The target is dihydroneopterin aldolase from Sphingomonadaceae, an enzyme of folate biosynthesis, and the binder is an antibody Fv with a heavy chain and a light chain. Every statement about binding here comes from computed structures, not from measurement. Residues are numbered sequentially along each chain.

Target: MPLQLKAAADRRPAAAVEPRRIEMTQKIIVRDIRLAADIGVYAHEIGRLQALTVHVALQVLAQKSDRLADTIDYNVIVAHASALATQRIDLIETFAQRLALACLDHPPVLEVEVQVEKPGALANGMASAQVVMKAL

Starting design: VH: QVQLVQSGAEVKKPGSSVKVSCKASGGSLLLFETSWVRQAPGQGLEWMGGILHFLGTTNYAQKFQGRVTITADESSAYMELSSLRSEDTAVYYCATGYILSPGNTFTYWGQGTLVTVSS VL: DIQMTQSPSTLSASVGDRVTITCRASQNIYSYLAWYQQKPGKAPNLLIYKASTLHTGVPSRFSGSGSGTEFTLTISSLQPDDLATYYCQQLFRGPTFGQGTKVEVK

Predicted starting complex, target first:
């Protein structure tokens, strides 16, 4: 039998008995994915590969161990973007949506943010599309 | 591997509507695009339209714009064709492809649904 | 909509013959073209995508070529199992099919 403290209203401070709450947000960020894609709707764009720069940020469940199988491999994210770049897609918004969907389809992923930059879209400035998707 | 099961054959009168369903056997179509393709007797394949399941985004062939409505949920797609005419008699197929499949859309096909329109 | 025109409509050839089917698009579709095989009473099967890439499990006697507006499906040595109708499909915008080519083995 464990020894029970006789002052067991146990005035070890009730505040010291209360467990500390720690919340953790864990993100995996893959930036500067450089792609050549057939994207855009103007005649001068169609059939020509356009440079895209893609950034992906994933909010993930903390992995159970120091093992790749318990998390998402960032090479898979790059592979998704590369596969999508082989499709004909009219709008960078659509590109971003499809990439976000593919990334969200991995069990540890809770939220995905995709940004697609099209540096050649404007004579002055840069066009970009951003999509955030959250698993509910 | 995705298996697609379609609803059964239907006989319809001119001027009515038909709704054909397409369901993934034991799986999700959430990350798939599903298209509807019809084939009149002795004729070729004719694309009618498609839907991205997750977003509900649709695209329709110009010929069917205004008569066809494609809807979807996580495991199924539906095609409704209104104002039926005798020339709408055909086998109606659903066909799906994963959103990342390079250069293609129609990897998996349902068995087809015969719709007969007769007066 | 982009119109796809196949030729010939019907083709009859002997076992072992080289068979060629042509598909023409009403506008430039670059390489966004697929080929399908349909046997009687069955749903179509994907053969080739992106004009020239063979789908998994398709025999190597099938090949595709072309870009822009003119595309070709070739069967290098026709087999009895190749009795079918073949369809091209553009995947550039609002996918549309060719009218089909029925291949008969003599």
């Amino acid at each position: 039998m464990p020894l029970q403290l006789k002052a067991a209203a146990d005035r070890r401070p009730a505040a010291a008995v209360e467990p500390r709450r720690i919340e953790m947000t864990q993100k995996i960020i893959v930036r500067d994915i450089r792609l050549a894609a057939d994207i855009g709707v103007y005649a001068h764009e169609i059939g020509r590969l356009q440079a895209l720069t893609v950034h992906v940020a994933l909010q993930v469940l903390a992995q159970k161990s120091d093992r790749l199988a318990d998390t998402i491999d960032y090479n898979v994210i790059v592979a998704h973007a590369s596969a999508l770049a082989t499709q004909r897609i009219d709008l960078i918004e659509t590109f971003a949506q499809r990439l976000a969907l593919a990334c969200l389809d991995h069990p540890p992923v809770l939220e995905v943010e995709v940004q697609v930059e099209k540096p050649g879209a404007l004579a002055n400035g840069m066009a970009s599309a951003q999509v955030v998707m959250k698993a509910l | 591997q995705v298996q697609l099961v379609q609803s059964g054959a239907e006989v319809k009168k001119p001027g009515s509507s038909v709704k054909v369903s397409c369901k993934a056997s034991g799986g999700s179509l959430l990350l798939f695009e599903t298209s509807w393709v019809r084939q009149a007797p002795g004729q070729g394949l004719e694309w009618m339209g498609g839907i991205l399941h997750f977003l509900g985004t649709t695209n329709y062939a110009q010929k069917f714009q205004g008569r066809v409505t494609i809807t979807a949920d996580e495991s199924s797609a539906y095609m409704e064709l209104s104002s039926l005419r005798s020339e709408d008699t055909a086998v109606y197929y659903c066909a799906t492809g994963y959103i990342l499949s390079p250069g293609n859309t129609f990897t998996y096909w349902g068995q087809g649904t015969l719709v007969t329109v007769s007066s | 909509d982009i119109q796809m025109t196949q030729s010939p409509s019907t083709l009859s050839a002997s076992v072992g013959d080289r068979v060629t089917i042509t598909c023409r698009a009403s506008q430039n579709i670059y390489s966004y073209l697929a080929w399908y095989q349909q046997k009687p009473g069955k749903a179509p099967n994907l053969l080739i995508y992106k004009a020239s890439t063979l789908h998994t499990g398709v025999p190597s006697r099938f090949s595709g070529s072309g870009s822009g507006t003119e595309f070709t499906l070739t069967i290098s040595s026709l087999q009895p199992d190749d009795l079918a109708t073949y369809y091209c499909q553009q995947l550039f915008r609002g996918p549309t099919f060719g009218q089909g080519t029925k291949v008969e083995v003599k």

How does the starting design sit? In the model, the heavy chain covers target helices. Leu31 and Phe54 pack on Leu101, Glu33 forms a salt bridge with Arg98, and Leu100 in the third loop packs on His80, Leu84 and Ala102. Beside it, the backbones of Ile99 and Ser101 hydrogen-bond to Gln87. The light chain reaches the target's loops: Tyr30 meets Ile46 and Gly47, Tyr32 meets Asp38 and Arg88, and Arg93 pairs with Asp90. This design is the first template.

## Round 1: heavy-chain Ser101

In the computational model, does heavy-chain serine 101 to phenylalanine tighten or loosen the complex with the target?

Prediction: It loosens the complex, so the template stays. Ser101, in the third loop, hydrogen-bonds to target Gln87 through its backbone. With Phe101 the model settles on no trustworthy placement, so no new contacts can be read. Presumably the large ring is harder to fit than the small serine.

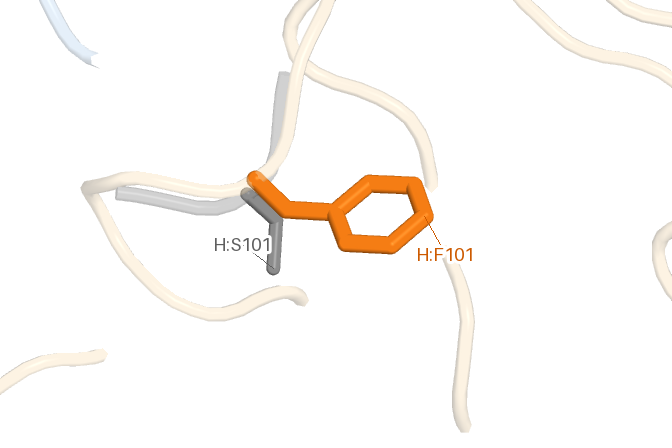
Heavy-chain serine 101 to phenylalanine, old side chain gray and new one orange; target residues would be blue, but none is close enough to be drawn. Dashes in these pictures mark polar contacts in a single prediction; the description keeps to bonds found in a majority of the models.

## Round 2: light-chain Tyr32

Estimate whether light-chain tyrosine 32 to glutamate improves, impairs or maintains binding.

Prediction: Likely impairs; the template is kept. In the first loop, Tyr32 hydrogen-bonds to target Asp38 and packs on Asp38 and Arg88. The placement of Glu32 is uncertain. A likely reason is charge: glutamate brings a second negative group towards Asp38 and gives up the aromatic ring.

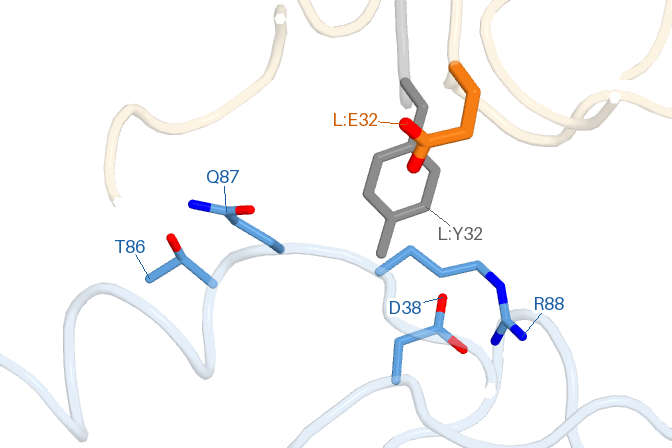
Light-chain tyrosine 32 to glutamate, with target Asp38, Thr86, Gln87 and Arg88.

## Round 3: three loop positions

Is binding lost with heavy-chain isoleucine 99 to histidine, light-chain tyrosine 30 to tryptophan and light-chain tyrosine 32 to arginine, made together?

Prediction: Yes, binding declines, and the template stands. Ile99 packs on target Arg98 and Leu101 and has a backbone hydrogen bond to Gln87. Tyr30 packs on Ile46 and Gly47, and its side chain hydrogen-bonds to the backbone of Ile46. Tyr32 holds Asp38 and Arg88. No replacement is placed reliably. Arg32 may be repelled by Arg88, but the three mutations cannot be separated.

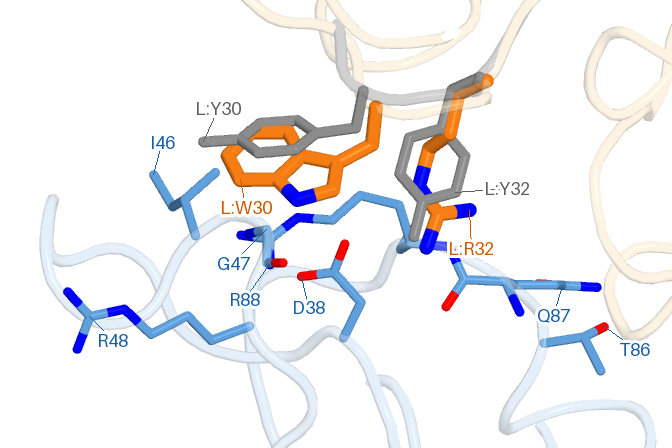
Light-chain tyrosine 32 to arginine and tyrosine 30 to tryptophan, laid onto the earlier design's pose, with target Asp38, Ile46, Gly47, Arg48, Thr86, Gln87 and Arg88.

## Round 4: heavy-chain Leu100

What does heavy-chain leucine 100 to methionine do to the strength of the complex?

Prediction: Weakens it; the template is unchanged. Leu100 packs on target His80, Leu84 and Ala102. Methionine is also hydrophobic, so a change of polarity is not the obvious cause. The model gives Met100 no dependable position, and the contacts leave the result unexplained.

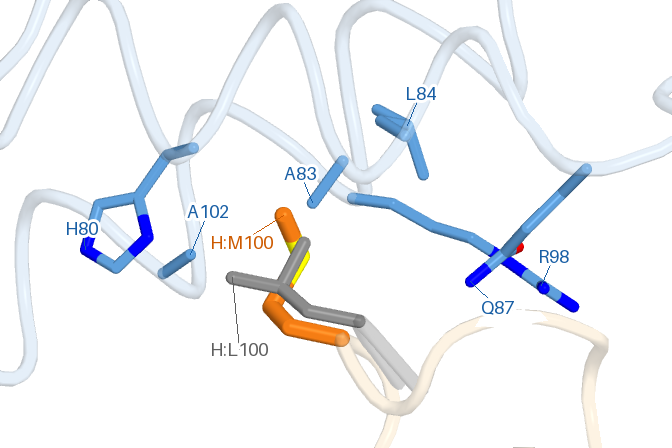
Heavy-chain leucine 100 to methionine, with target His80, Ala83, Leu84, Gln87, Arg98 and Ala102.

## Round 5: both first loops

I would be grateful to learn whether the variant with heavy-chain leucine 30 to arginine, heavy-chain phenylalanine 32 to tyrosine and light-chain tyrosine 30 to serine is expected to keep, gain or lose binding to the target.

Prediction: Likely to gain binding, by a large margin; this variant becomes the template. Heavy-chain Leu30 has no steady contact, whereas Arg30 forms a salt bridge with target Asp105. Heavy-chain residue 32 has no steady contact before or after. Light-chain Ser30 gives up Tyr30's contacts with Ile46 and Gly47 and only grazes Asp38. Elsewhere, heavy-chain Leu55 now packs on Leu101, and light-chain Tyr32 hydrogen-bonds to the backbone of Gln87. The opposite charges at Arg30 and Asp105 plausibly help, though the gain belongs to the set.

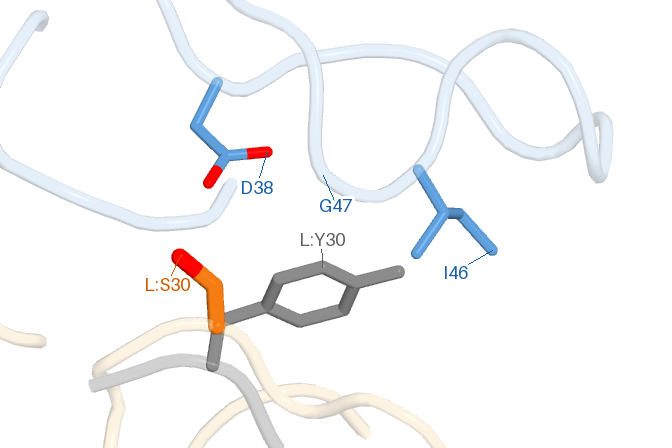
Light-chain tyrosine 30 to serine, with target Asp38, Ile46 and Gly47.

## Round 6: light-chain Phe92

In the computational model, does light-chain phenylalanine 92 to alanine tighten or loosen the complex with the target?

Prediction: It tightens the complex, and the variant becomes the template. Phe92, in the third loop, packs on target Ile46 and Arg88; Ala92 keeps only Ile46. Meanwhile the side chains of light-chain Asn28 and Arg93 gain hydrogen bonds to the backbones of Ile46 and Val41, while Tyr32 loses its bond to the backbone of Gln87. The smaller side chain may leave its neighbours more room.

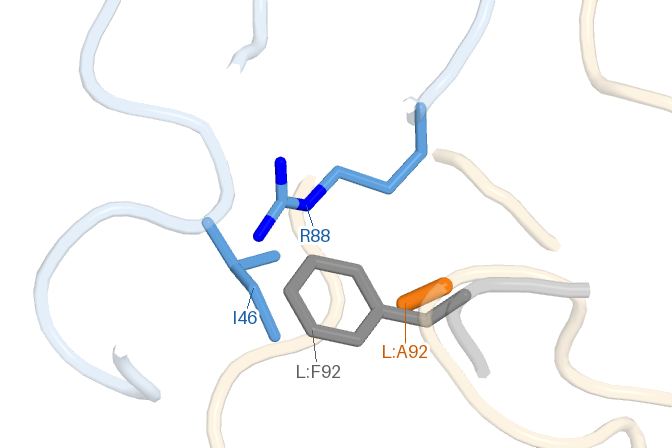
Light-chain phenylalanine 92 to alanine, with target Ile46 and Arg88.

## Round 7: heavy-chain Leu100 and two light-chain positions

Estimate whether heavy-chain leucine 100 to isoleucine, light-chain isoleucine 29 to tryptophan and light-chain leucine 91 to glutamate, taken together, improve, impair or maintain binding.

Prediction: Likely impair; the template stays. Ile100 keeps target His80, Leu84 and Ala102 but drops Ala83. Trp29 packs on Ile46, which Ile29 only grazes, while Glu91 loses Leu91's slight touch on Arg88. Heavy-chain Phe54 gains Leu104 and light-chain Arg93 gains packing on Asp90. Against that, heavy-chain Asn104 loses its hydrogen bond to the backbone of Arg88, light-chain Tyr32 its packing on Gln87, and Ala92 its packing on Ile46. These losses may outweigh the gains, but no single mutation can be blamed.

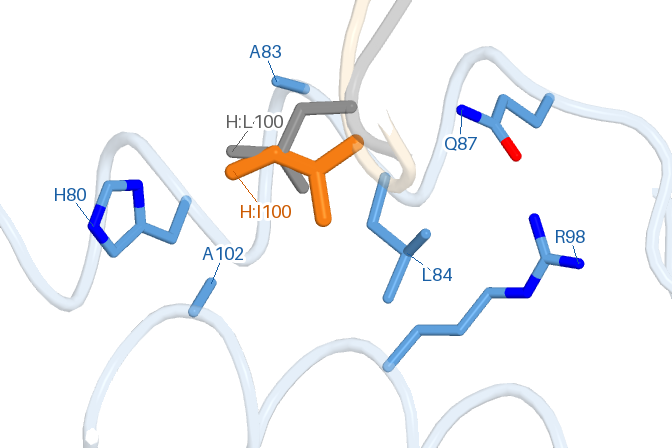
Heavy-chain leucine 100 to isoleucine, with target His80, Ala83, Leu84, Gln87, Arg98 and Ala102.

## Round 8: light-chain Gly94

Is binding lost with light-chain glycine 94 to glutamate?

Prediction: No, it's preserved, at about the same level; the template is not replaced. Neither Gly94 nor Glu94, in the third loop, has a steady target contact, which probably explains why the added charge matters so little.

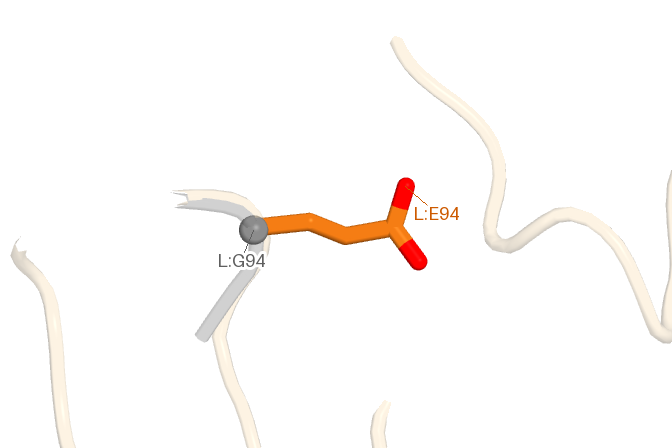
Light-chain glycine 94 to glutamate, with no target residue close enough to be drawn.

## Round 9: heavy-chain Leu31 and Asn104, light-chain Gln27

What do heavy-chain leucine 31 to aspartate, heavy-chain asparagine 104 to leucine and light-chain glutamine 27 to glutamate do to the strength of the complex?

Prediction: Weaken it severely; the template remains. Leu31 packs on target Leu101 and Asp105. Asn104 packs on Gln87, and its side chain hydrogen-bonds to the backbone of Arg88. Gln27 merely grazes Ala43. The new side chains have no reliable placement. Asp31 would probably be repelled by Asp105, but the share of each mutation is unknown.

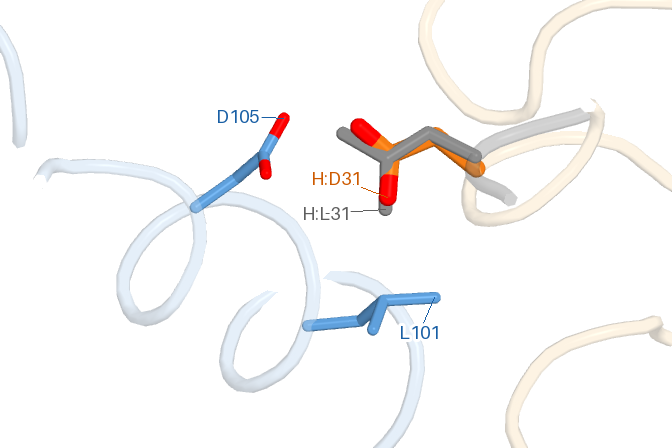
Heavy-chain leucine 31 to aspartate, with target Leu101 and Asp105.

## Round 10: heavy-chain Gly97, light-chain Tyr32 and Leu91

I would be grateful to learn whether the variant with heavy-chain glycine 97 to arginine, light-chain tyrosine 32 to tryptophan and light-chain leucine 91 to alanine is expected to keep, gain or lose binding to the target.

Prediction: Likely to gain binding, and it becomes the template. Trp32 keeps the hydrogen bond to target Asp38 and the packing on Asp38, Gln87 and Arg88, and adds Thr86. Arg97 comes near Arg98, a like charge that offers no evident benefit. Ala91, like Leu91, only grazes Arg88. Heavy-chain Asn104 trades packing on Gln87 for Arg88, and light-chain Lys50 loses its hydrogen bond to the backbone of Thr86. Tryptophan's larger aromatic surface may help, but the mutations are not isolated.

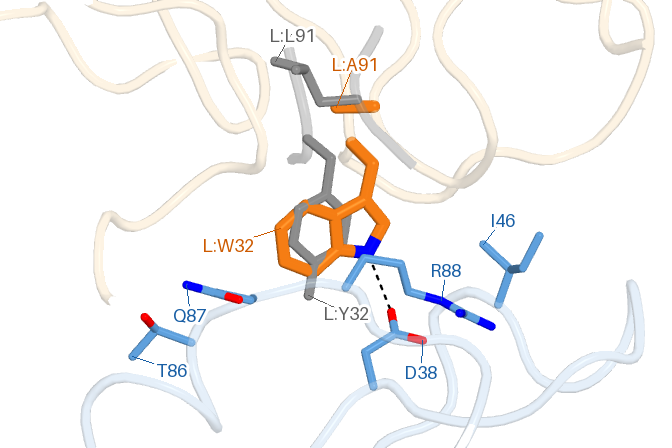
Light-chain tyrosine 32 to tryptophan and leucine 91 to alanine, with target Asp38, Ile46, Thr86, Gln87 and Arg88.

## Round 11: heavy-chain Leu52 and Ile99, light-chain Ser30

In the computational model, do heavy-chain leucine 52 to isoleucine, heavy-chain isoleucine 99 to valine and light-chain serine 30 to aspartate tighten or loosen the complex with the target?

Prediction: They loosen the complex, and the template stays. Leu52, in the second loop, packs on target Leu101; Ile52 packs on Arg98 instead. Val99 keeps the packing on Leu101 and the backbone hydrogen bond to Gln87. Asp30 keeps Ile46 and adds Gly47, but lies near Asp38. That like charge is a possible cause, not an isolated one.

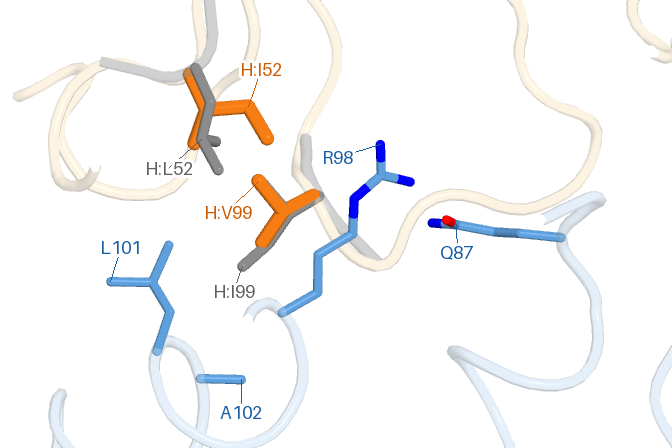
Heavy-chain isoleucine 99 to valine and leucine 52 to isoleucine, with target Gln87, Arg98, Leu101 and Ala102.

## Round 12: heavy-chain Ile99 and Gly103, light-chain Ala92

Estimate whether heavy-chain isoleucine 99 to threonine, heavy-chain glycine 103 to glutamine and light-chain alanine 92 to proline, together, improve, impair or maintain binding.

Prediction: Likely impair, and badly; the template is kept. Thr99 retains the backbone hydrogen bond to target Gln87 but loses Ile99's packing on Leu101. Gln103 loses Gly103's faint touch on Thr86. Pro92 keeps Ile46 and even adds Arg88. Threonine's more polar side chain may suit Leu101 less well, though the mutations arrive together.

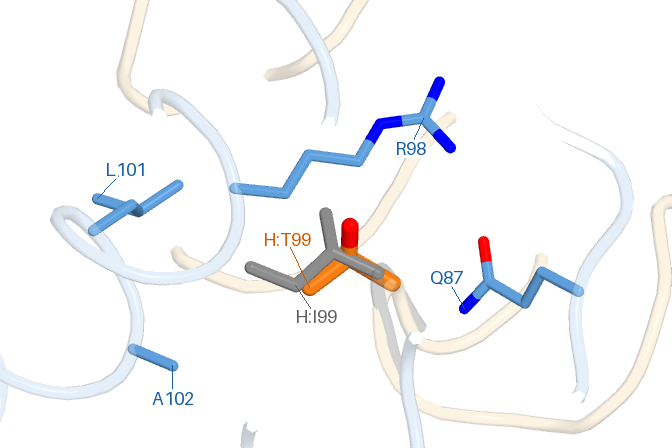
Heavy-chain isoleucine 99 to threonine, with target Gln87, Arg98, Leu101 and Ala102.

## Round 13: heavy-chain Phe54

Is binding lost with heavy-chain phenylalanine 54 to glycine?

Prediction: No, it's gained, and the variant becomes the template. Phe54, in the second loop, packs on target Leu101, while Gly54 hardly reaches it. Neighbouring Leu55 also loses its packing on Gln97. The contacts, which only diminish, do not explain the gain.

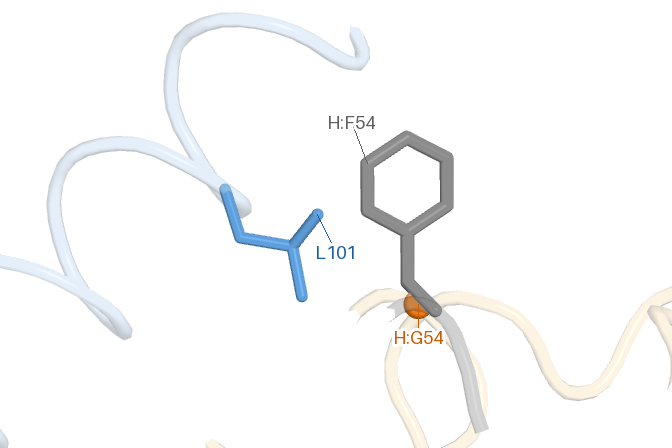
Heavy-chain phenylalanine 54 to glycine, with target Leu101.

## Round 14: heavy-chain Leu31 and Leu55, light-chain Arg93

What do heavy-chain leucine 31 to proline, heavy-chain leucine 55 to asparagine and light-chain arginine 93 to phenylalanine do to the strength of the complex?

Prediction: Weaken it greatly; the template stands. The binder also takes a different pose. Leu31 leaves target Leu101 and Asp105, Leu55 leaves Leu101 and Met133, and neither replacement finds a steady contact. Arg93 has a salt bridge with Asp90, a side-chain hydrogen bond to the backbone of Val41 and packing on Val41, Ile46 and Asp90, despite nearby Arg88. Phe93 packs on Leu61, Gln63 and Asp70 instead. Uncharged phenylalanine cannot replace the salt bridge, a probable part of the combined loss.

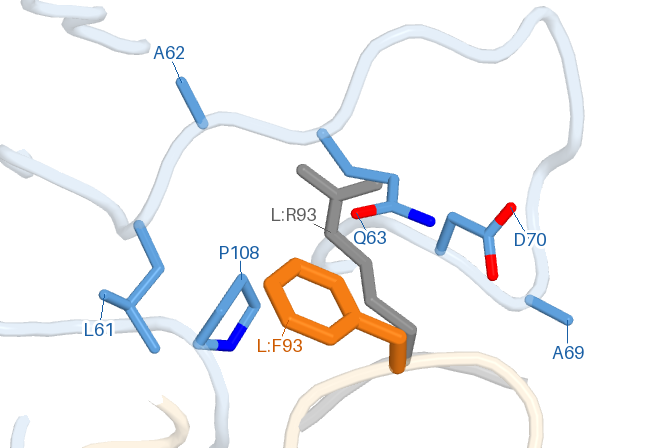
Light-chain arginine 93 to phenylalanine, the old binder laid onto the new pose, with target Leu61, Ala62, Gln63, Ala69, Asp70 and Pro108.

## Round 15: heavy-chain Leu100, light-chain Trp32 and Arg93

I would be grateful to learn whether the variant with heavy-chain leucine 100 to phenylalanine, light-chain tryptophan 32 to threonine and light-chain arginine 93 to tyrosine is expected to keep, gain or lose binding to the target.

Prediction: Likely to lose binding, by a large margin, so the template stays. Phe100 keeps Leu100's packing on target His80, Ala83, Leu84 and Ala102. Thr32 only grazes Asp38 and Arg88, losing Trp32's hydrogen bond and broad packing. Tyr93 keeps Ile46 but not the salt bridge with Asp90. Light-chain Asn28 and Ala92 also lose their contacts with Ile46. The missing charge and aromatic surface on the light chain probably contribute, in unknown shares.

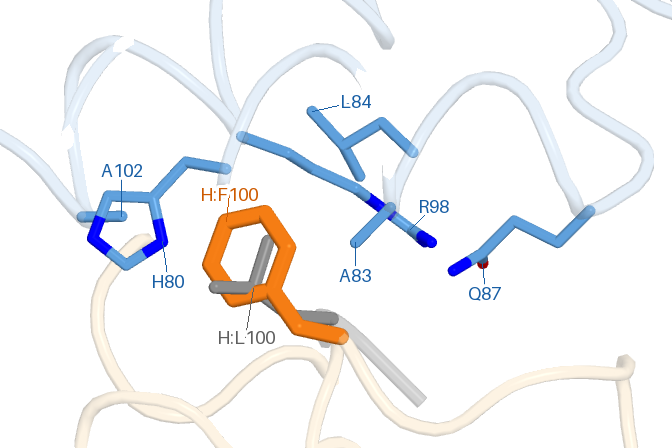
Heavy-chain leucine 100 to phenylalanine, with target His80, Ala83, Leu84, Gln87, Arg98 and Ala102.

## Round 16: heavy-chain Leu52, Leu100 and Ser101

In the computational model, do heavy-chain leucine 52 to phenylalanine, leucine 100 to tryptophan and serine 101 to isoleucine tighten or loosen the complex with the target?

Prediction: They loosen the complex markedly, and the template is retained. All three positions keep their contacts: Phe52 with target Leu101, Trp100 with His80, Ala83, Leu84 and Ala102, and Ile101 with Gln87 through its backbone. Around them, Leu31 loses Asp105, Leu55 swaps Leu101 for Gln97, and Asn104 loses its packing on Arg88. The three larger side chains may disturb these neighbours.

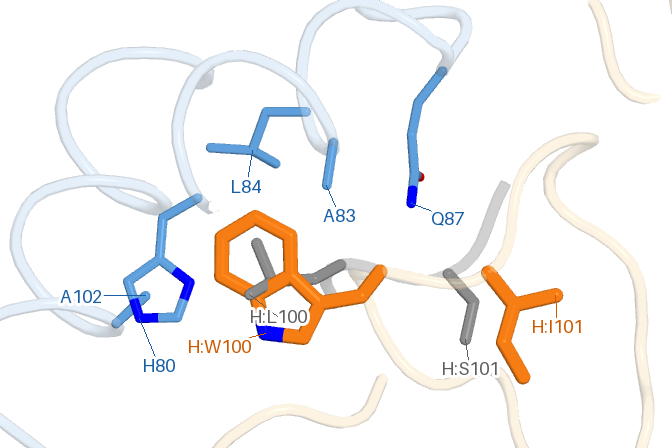
Heavy-chain leucine 100 to tryptophan and serine 101 to isoleucine, with target His80, Ala83, Leu84, Gln87 and Ala102.

## What this target wants from a binder

The best design overall is the template set in round 13, predicted to bind far better than the starting design.

Final design: VH: QVQLVQSGAEVKKPGSSVKVSCKASGGSLRLYETSWVRQAPGQGLEWMGGILHGLGTTNYAQKFQGRVTITADESSAYMELSSLRSEDTAVYYCATRYILSPGNTFTYWGQGTLVTVSS VL: DIQMTQSPSTLSASVGDRVTITCRASQNISSWLAWYQQKPGKAPNLLIYKASTLHTGVPSRFSGSGSGTEFTLTISSLQPDDLATYYCQQAARGPTFGQGTKVEVK

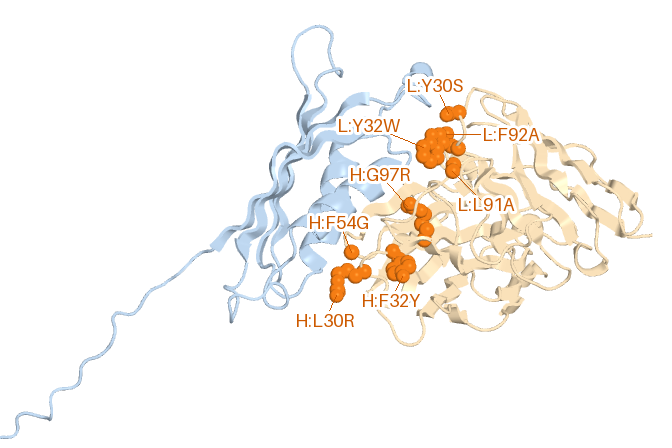
The whole final complex, with the target pale blue, the binder pale orange and the side chains that differ from the start shown as orange spheres.

What do the predictions favor? On the heavy chain, they favor leucine at 100 against His80, Ala83, Leu84 and Ala102: methionine alone does worse, and isoleucine, phenylalanine and tryptophan all sit in losing combinations. Serine suits 101, where phenylalanine alone does worse. Hydrophobic side chains at 31, 52, 55 and 99 serve the surface around Leu101, though their replacements are tested only in combinations. Arginine at 30 can pair with Asp105, and Glu33 pairs with Arg98. Glycine at 54 is favored over phenylalanine, for reasons the contacts do not show.

On the light chain, position 32 appears to want an aromatic side chain that also hydrogen-bonds to Asp38. Arginine at 93 fits beside Asp90, and alanine at 92 is favored over phenylalanine. Serine at 30 belongs to a winning set, while aspartate there belongs to a losing one.

What is best avoided? Chiefly, added negative charge near Asp38 or Asp105, and extra bulk at heavy-chain 101. Where mutations came together, these lessons remain tentative.